Designing a minibinder against a Streptomycetaceae nuclear transport factor 2 family protein

Target sequence: MTTATADAGLYGEIQAFYAHHMRLVDDGHIDAWGETFTHDATISNNANPRPAHGRDAIVAVIRRAHAELAARGVQHRHWMGMTTVEPIDEHTVRATSYALLMAVGKDRAPQIDRSTACVDEIVRTEGRWQIRDRRVRHDALPA

Starting binder: MSEWEERFEVLVEKAKKGEMSPFYDALELYYVALKSKKLRKPVVELLRKQGFEELAEVVKKLDEQ

In silico complex, binder last:
Amino acid sequence: MTTATADAGLYGEIQAFYAHHMRLVDDGHIDAWGETFTHDATISNNANPRPAHGRDAIVAVIRRAHAELAARGVQHRHWMGMTTVEPIDEHTVRATSYALLMAVGKDRAPQIDRSTACVDEIVRTEGRWQIRDRRVRHDALPA
Amino acid sequence: MSEWEERFEVLVEKAKKGEMSPFYDALELYYVALKSKKLRKPVVELLRKQGFEELAEVVKKLDEQ
């Protein structure tokens, strides 16, 4: 069934994708996390509106950041929710979510480091979902 | 002076002051190298000096295209 909004099946697929996607980066599987992006993916945010271009650059930056956190004993947890899914075409959805970045350090008090709203363009190719474009609005920064 | 040379100079000054962001400024350097072939070697040198070895290799791959 095709509608202006996602049916339950499509919504479930996107939720499963996000659970997989965020666990990969939080658990340090950075190459596998990179595969959840298209090769030419872009990421931008309201602190730096120029998009990061391409999976390889995104992965390089995140691998270093993860290694630094791990060296300091910091565990990140990306909590993504309140998701809406809008089919754009047969192979593309726009997903809008809130995303919280929780950090737990050596003092063991969990902190919410970031509160964001995230808009993803996610494409399906040969039965798998990949992010083609991610736009992140950090709530602590100006519009 | 081009827009990209101007942006590169800002990032050089940040690096001299130890103020370079490991995410956003490093990705801005990559974007400068994507847009300006002239600046690729200077960007690689700065990235390596700042400890972004893997990203420096990604920039070097741009010259192979």

All structures and effects described here are computer predictions, judged at the binding interface, and none has been measured.

1. What does V58F do in the binder's fourth helix? Predicted binding is weaker, so the starting design remains the parent sequence. V58 rests against the target's D56, whereas the variant cannot be placed reliably. A phenyl ring may be too bulky for this spot.

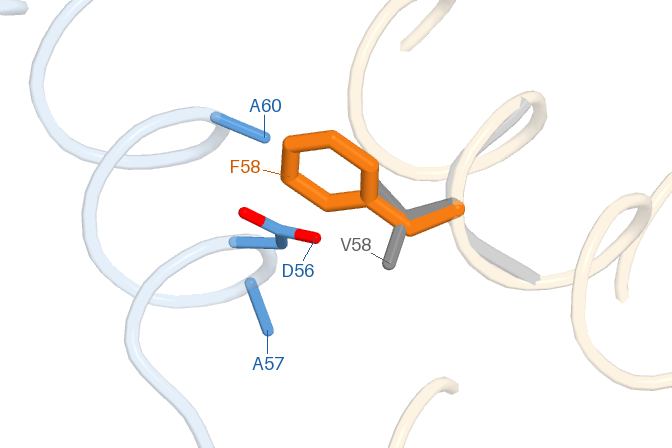
V58F laid onto the parent's pose near target D56, A57 and A60, with the old side chain gray, the new one orange and target residues blue. In every panel, a dashed line is a polar contact in that particular model; the discussion ignores those that don't recur across predictions.

2. How does the binder fare with F23V/L55A? It is predicted to bind more weakly, and the pair is dropped. In the parent, loop residue F23 covers target V61, I62 and A65, while L55 in the fourth helix meets A57, A60 and V61. Both substitutions take nonpolar surface away from the same target helix, but the variant's pose is uncertain and neither can be singled out.

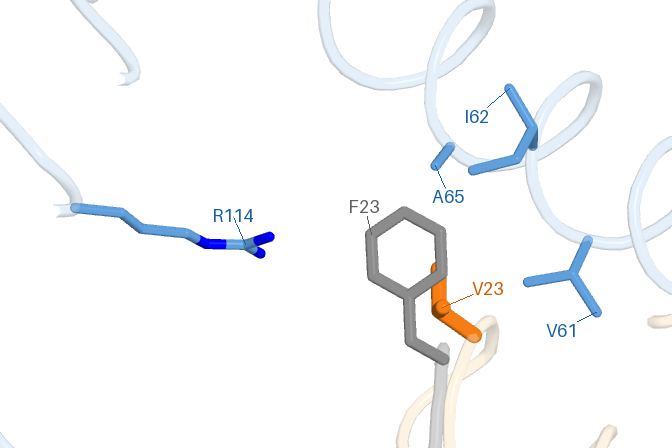
F23V laid onto the parent's pose, with target V61, I62, A65 and R114.

3. What follows from Y31L/E54P? Predicted binding is much weaker, and no dependable pose emerges. The parent, which stays, sets Y31 of its second helix against target R50 and H53. Its E54, in the fourth helix, touches A60 and forms a salt bridge with R63. Proline cannot make that bridge and may strain the helix, though the loss of the tyrosine could also contribute.

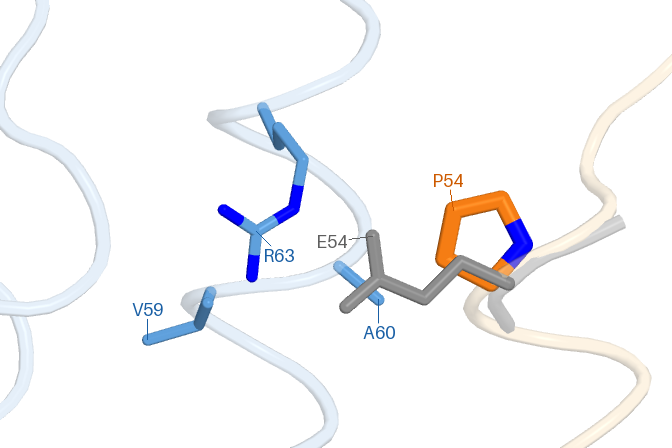
E54P laid onto the parent's pose, with target V59, A60 and R63.

4. Does Q50N, in the third helix, make a difference? Predicted binding is about the same, so Q50 stays. Glutamine only grazes target R64, while the asparagine variant makes a backbone hydrogen bond to it. Such a bond needs no particular side chain, which may be why shortening this one matters little.

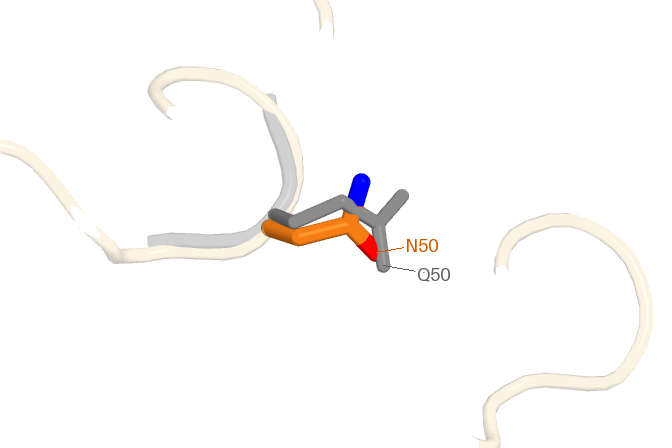
Q50N, with no target residue near enough to be drawn.

5. What about F23L/Y31W? The pair leaves predicted binding essentially unchanged and is not kept. Leucine holds on to target V61 and A65 but gives up I62. Tryptophan stays against R50 and exchanges H53 for P51. Either both are tolerated or their effects offset each other.

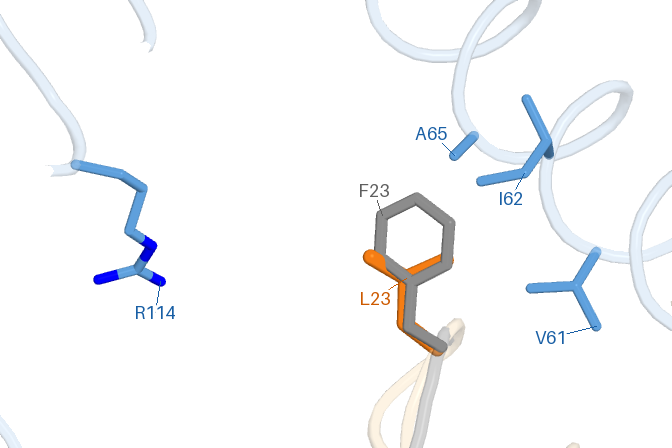
F23L beside target V61, I62, A65 and R114.

6. Where does F23V/Y24N lead? Predicted binding is stronger, and this becomes the parent sequence. Of the target residues F23 covered, valine retains only V61. At the start of the second helix, Y24 hydrogen-bonded to target N45 and H138 and made a backbone hydrogen bond with N48. Asparagine keeps the bond to N45 and lies against N48. The thinner set of contacts does not explain the gain, and neither substitution can take the credit alone.

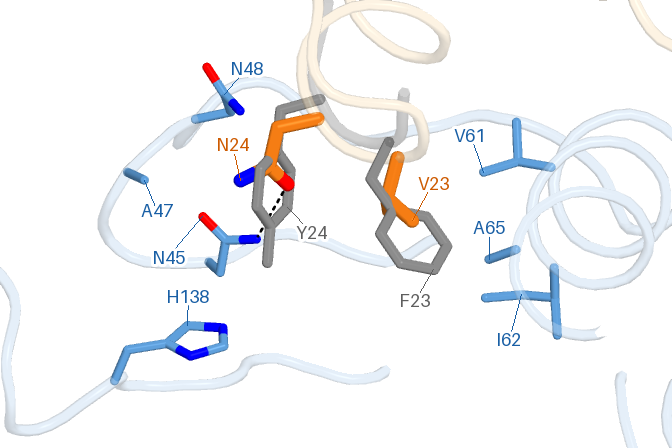
F23V/Y24N with target N45, A47, N48, V61, I62, A65 and H138.

7. What is the effect of Y30K/V58L? Much weaker binding is predicted, with no trustworthy pose, and the parent stands. Its Y30, in the second helix, lies against target H53 and A57 and hydrogen-bonds to the H53 backbone, while V58 meets D56 and A57. Lysine lacks the flat ring, and leucine may crowd the site as phenylalanine seems to in round 1. Either could be responsible.

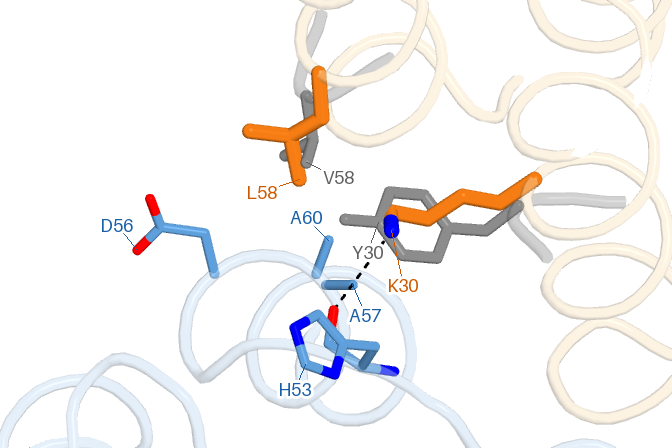
Y30K/V58L near target H53, D56, A57 and A60.

8. How does N24Q/E54W turn out? Predicted binding is far weaker, and both substitutions are discarded. With the pose in doubt, only the parent's contacts offer clues. Glutamine lengthens the amide side chain that bonds to target N45, and tryptophan removes the charge that pairs with R63.

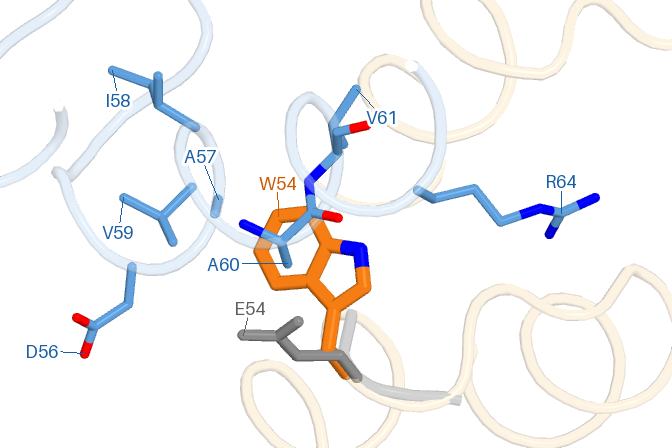
E54W laid onto the parent's pose, with target residues including A57, A60, V61 and R64.

9. What happens with Y30H/L55A? The prediction is for weaker binding, so the parent is unchanged. Histidine still meets target H53 and A57 but lacks the tyrosine's hydrogen bond. Alanine leaves A57 and scarcely reaches A60 and V61. Both pairs containing L55A have lost ground, which suggests that these small nonpolar target residues need leucine's reach, although L55A is not tested alone.

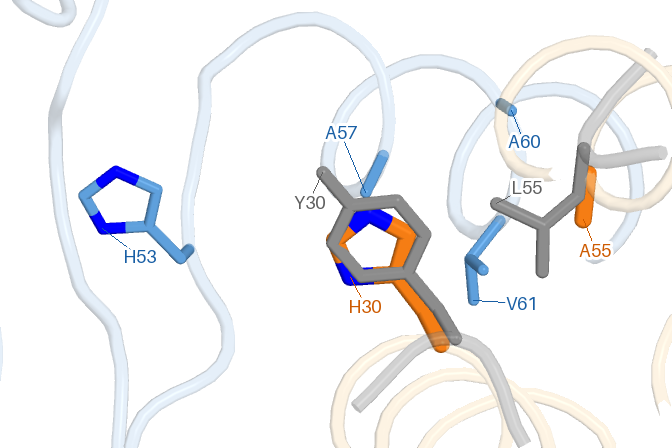
Y30H/L55A with target H53, A57, A60 and V61.

10. And E54N on its own? Predicted binding is much weaker, the pose is unreliable, and E54 stays. Asparagine is shorter and neutral, so it cannot replace the salt bridge to target R63, and it is also less at home in a helix. This round isolates position 54 and suggests that losing glutamate could account for rounds 3 and 8 too.

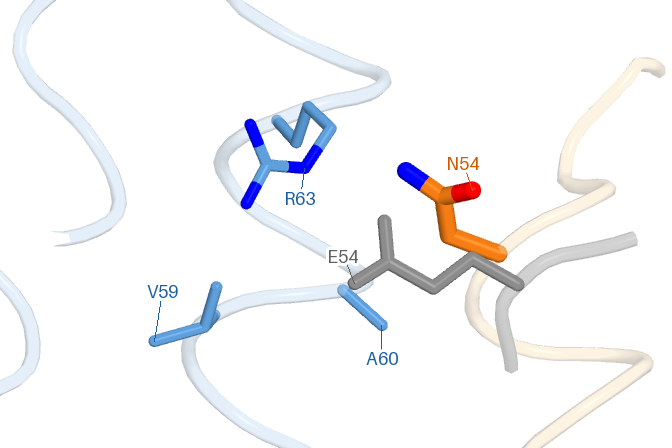
E54N near target V59, A60 and R63.

11. What does F52E do in the loop before the fourth helix? Predicted binding hardly moves, and the parent keeps F52. Phenylalanine lies along target R64, and glutamate preserves that contact while adding a salt bridge. The new charge pair may merely make up for the lost ring, since exposed salt bridges compete with water.

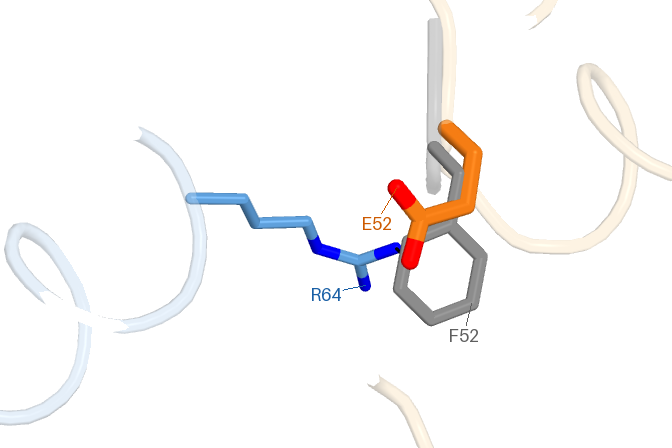
F52E beside target R64.

12. How does the design respond to Y31D? Binding is predicted to be stronger, and D31 joins the parent sequence. Tyrosine lay against target R50 and H53, whereas aspartate just brushes R50 and P51. The binder's Y30 also loses its hydrogen bond to the H53 backbone. These contacts do not account for the gain, though a small acidic residue may suit the neighborhood of the positive R50.

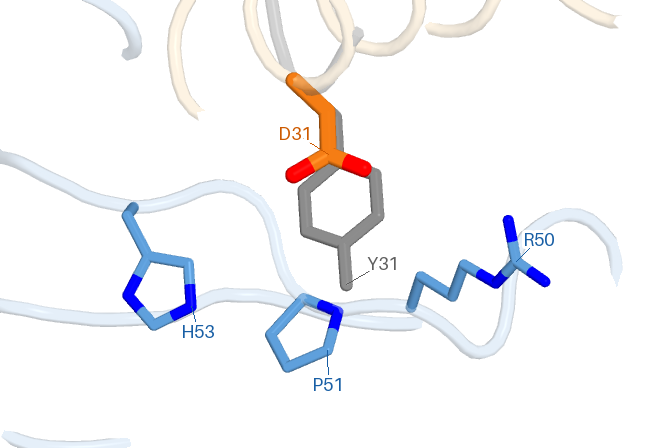
Y31D with target R50, P51 and H53.

13. What comes of E28D/Y30L, both in the second helix? Predicted binding is far weaker, and neither is carried forward. E28 skims target N48, and aspartate skims both N48 and R50. Y30 rests on A57, but leucine makes only glancing contact there and with H53. The binder's L27 also loses A57, while V58 gains it. Removing the ring may loosen this patch, although E28D could share the blame.

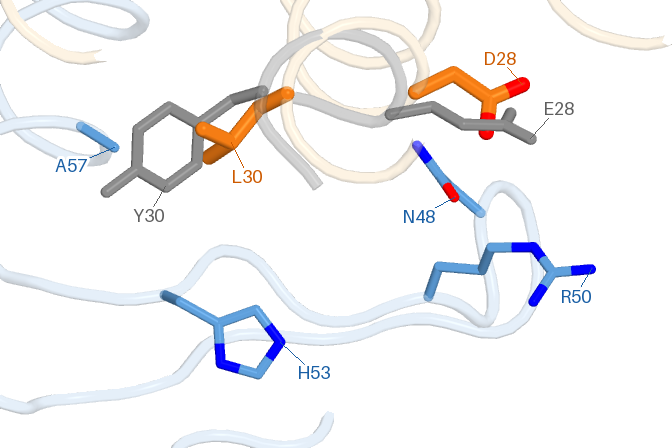
E28D/Y30L near target N48, R50, H53 and A57.

14. What if the substitution is Y30F? Predicted binding is stronger, making this the new parent sequence. Where tyrosine met only target A57, phenylalanine meets H53 too, and the binder's D31 also comes against H53. The tyrosine's hydrogen bond was lost in round 12, so shedding the hydroxyl may cost little and let the ring settle closer.

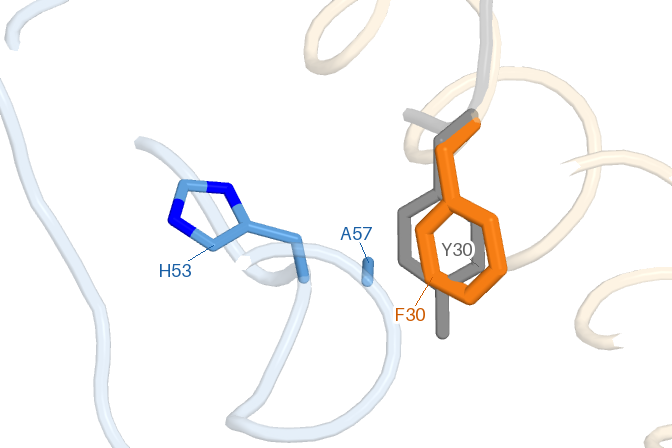
Y30F beside target H53 and A57.

15. What does D31Y do in this setting? It makes predicted binding much weaker, so D31 remains. In the current parent, aspartate nestles against target P51, A52 and H53 and hydrogen-bonds to the backbone of the last two. Tyrosine touches only R50. Elsewhere the binder's L27 trades H53 and A57 for A52, and V23 loses I62. New contacts from E28, a salt bridge to R50, and from L34, to H53, do not compensate. The large ring seems to shift the helix off its seat.

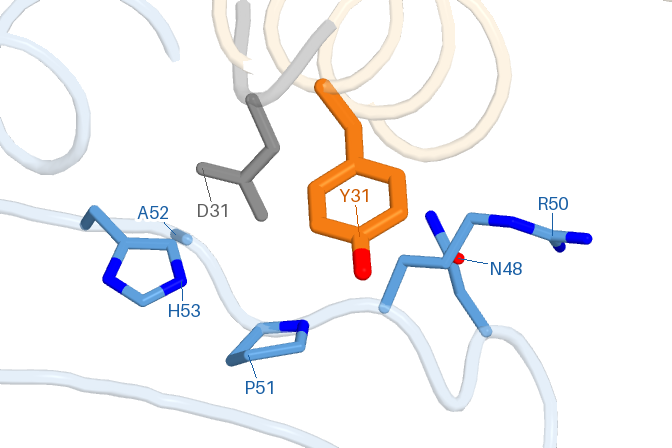
D31Y with target N48, R50, P51, A52 and H53.

16. What is the result of L27I/D31H? Predicted binding is much weaker, and the parent is retained. L27, in the second helix, spans target H53, A57 and V61, while isoleucine meets A52 and V61. Histidine, like tyrosine, reaches only R50 and forfeits the backbone hydrogen bonds. The binder's N24 also loses its bond to N45, and V23 leaves I62. The likeness to round 15 points toward position 31, but isoleucine's branching may matter as well.

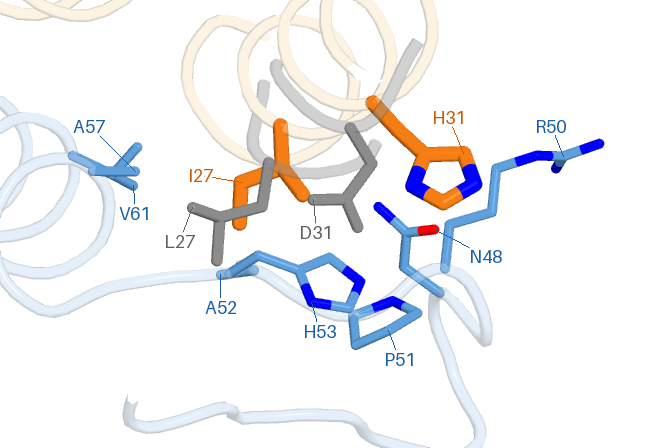
L27I/D31H with target N48, R50, P51, A52, H53, A57 and V61.

The best design overall comes from round 14 and carries F23V/Y24N/Y30F/Y31D. Its predicted binding is much stronger than that of the starting binder, and its interface is modelled with confidence.

Final binder: MSEWEERFEVLVEKAKKGEMSPVNDALELFDVALKSKKLRKPVVELLRKQGFEELAEVVKKLDEQ

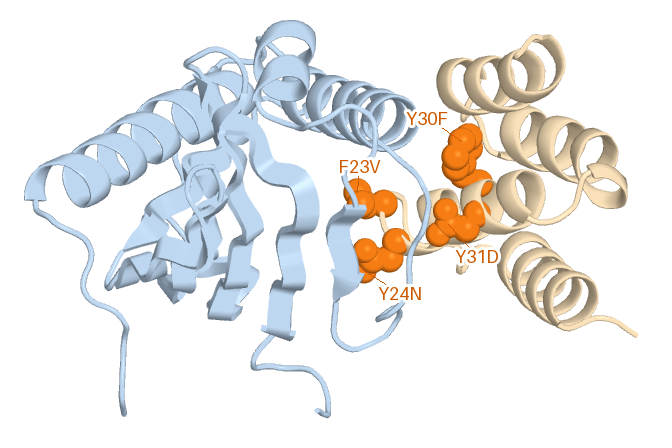
The final complex, with the target pale blue, the binder pale orange and the side chains that differ from the start as orange spheres.

What, then, does this target want? The predictions favor two acidic anchors on the binder: a short aspartate at 31 for the backbone of target A52 and H53, and a glutamate at 54 for R63. Between them they favor nonpolar cover for target H53, A57, A60 and V61, supplied by phenylalanine at 30 and leucines at 27 and 55, though the evidence for the leucines comes from paired substitutions. Valine at 23, beside I62, and asparagine at 24, bonded to N45, are favored as a pair.

The predictions disfavor replacing E54 with a neutral residue, returning a ring to position 31 and enlarging V58 next to target D56. Less certainly, they disfavor shrinking L55 or removing the ring at 30. Positions 50 and 52, near target R64, tolerate the substitutions tried, but an added hydrogen bond or salt bridge there brings no predicted gain.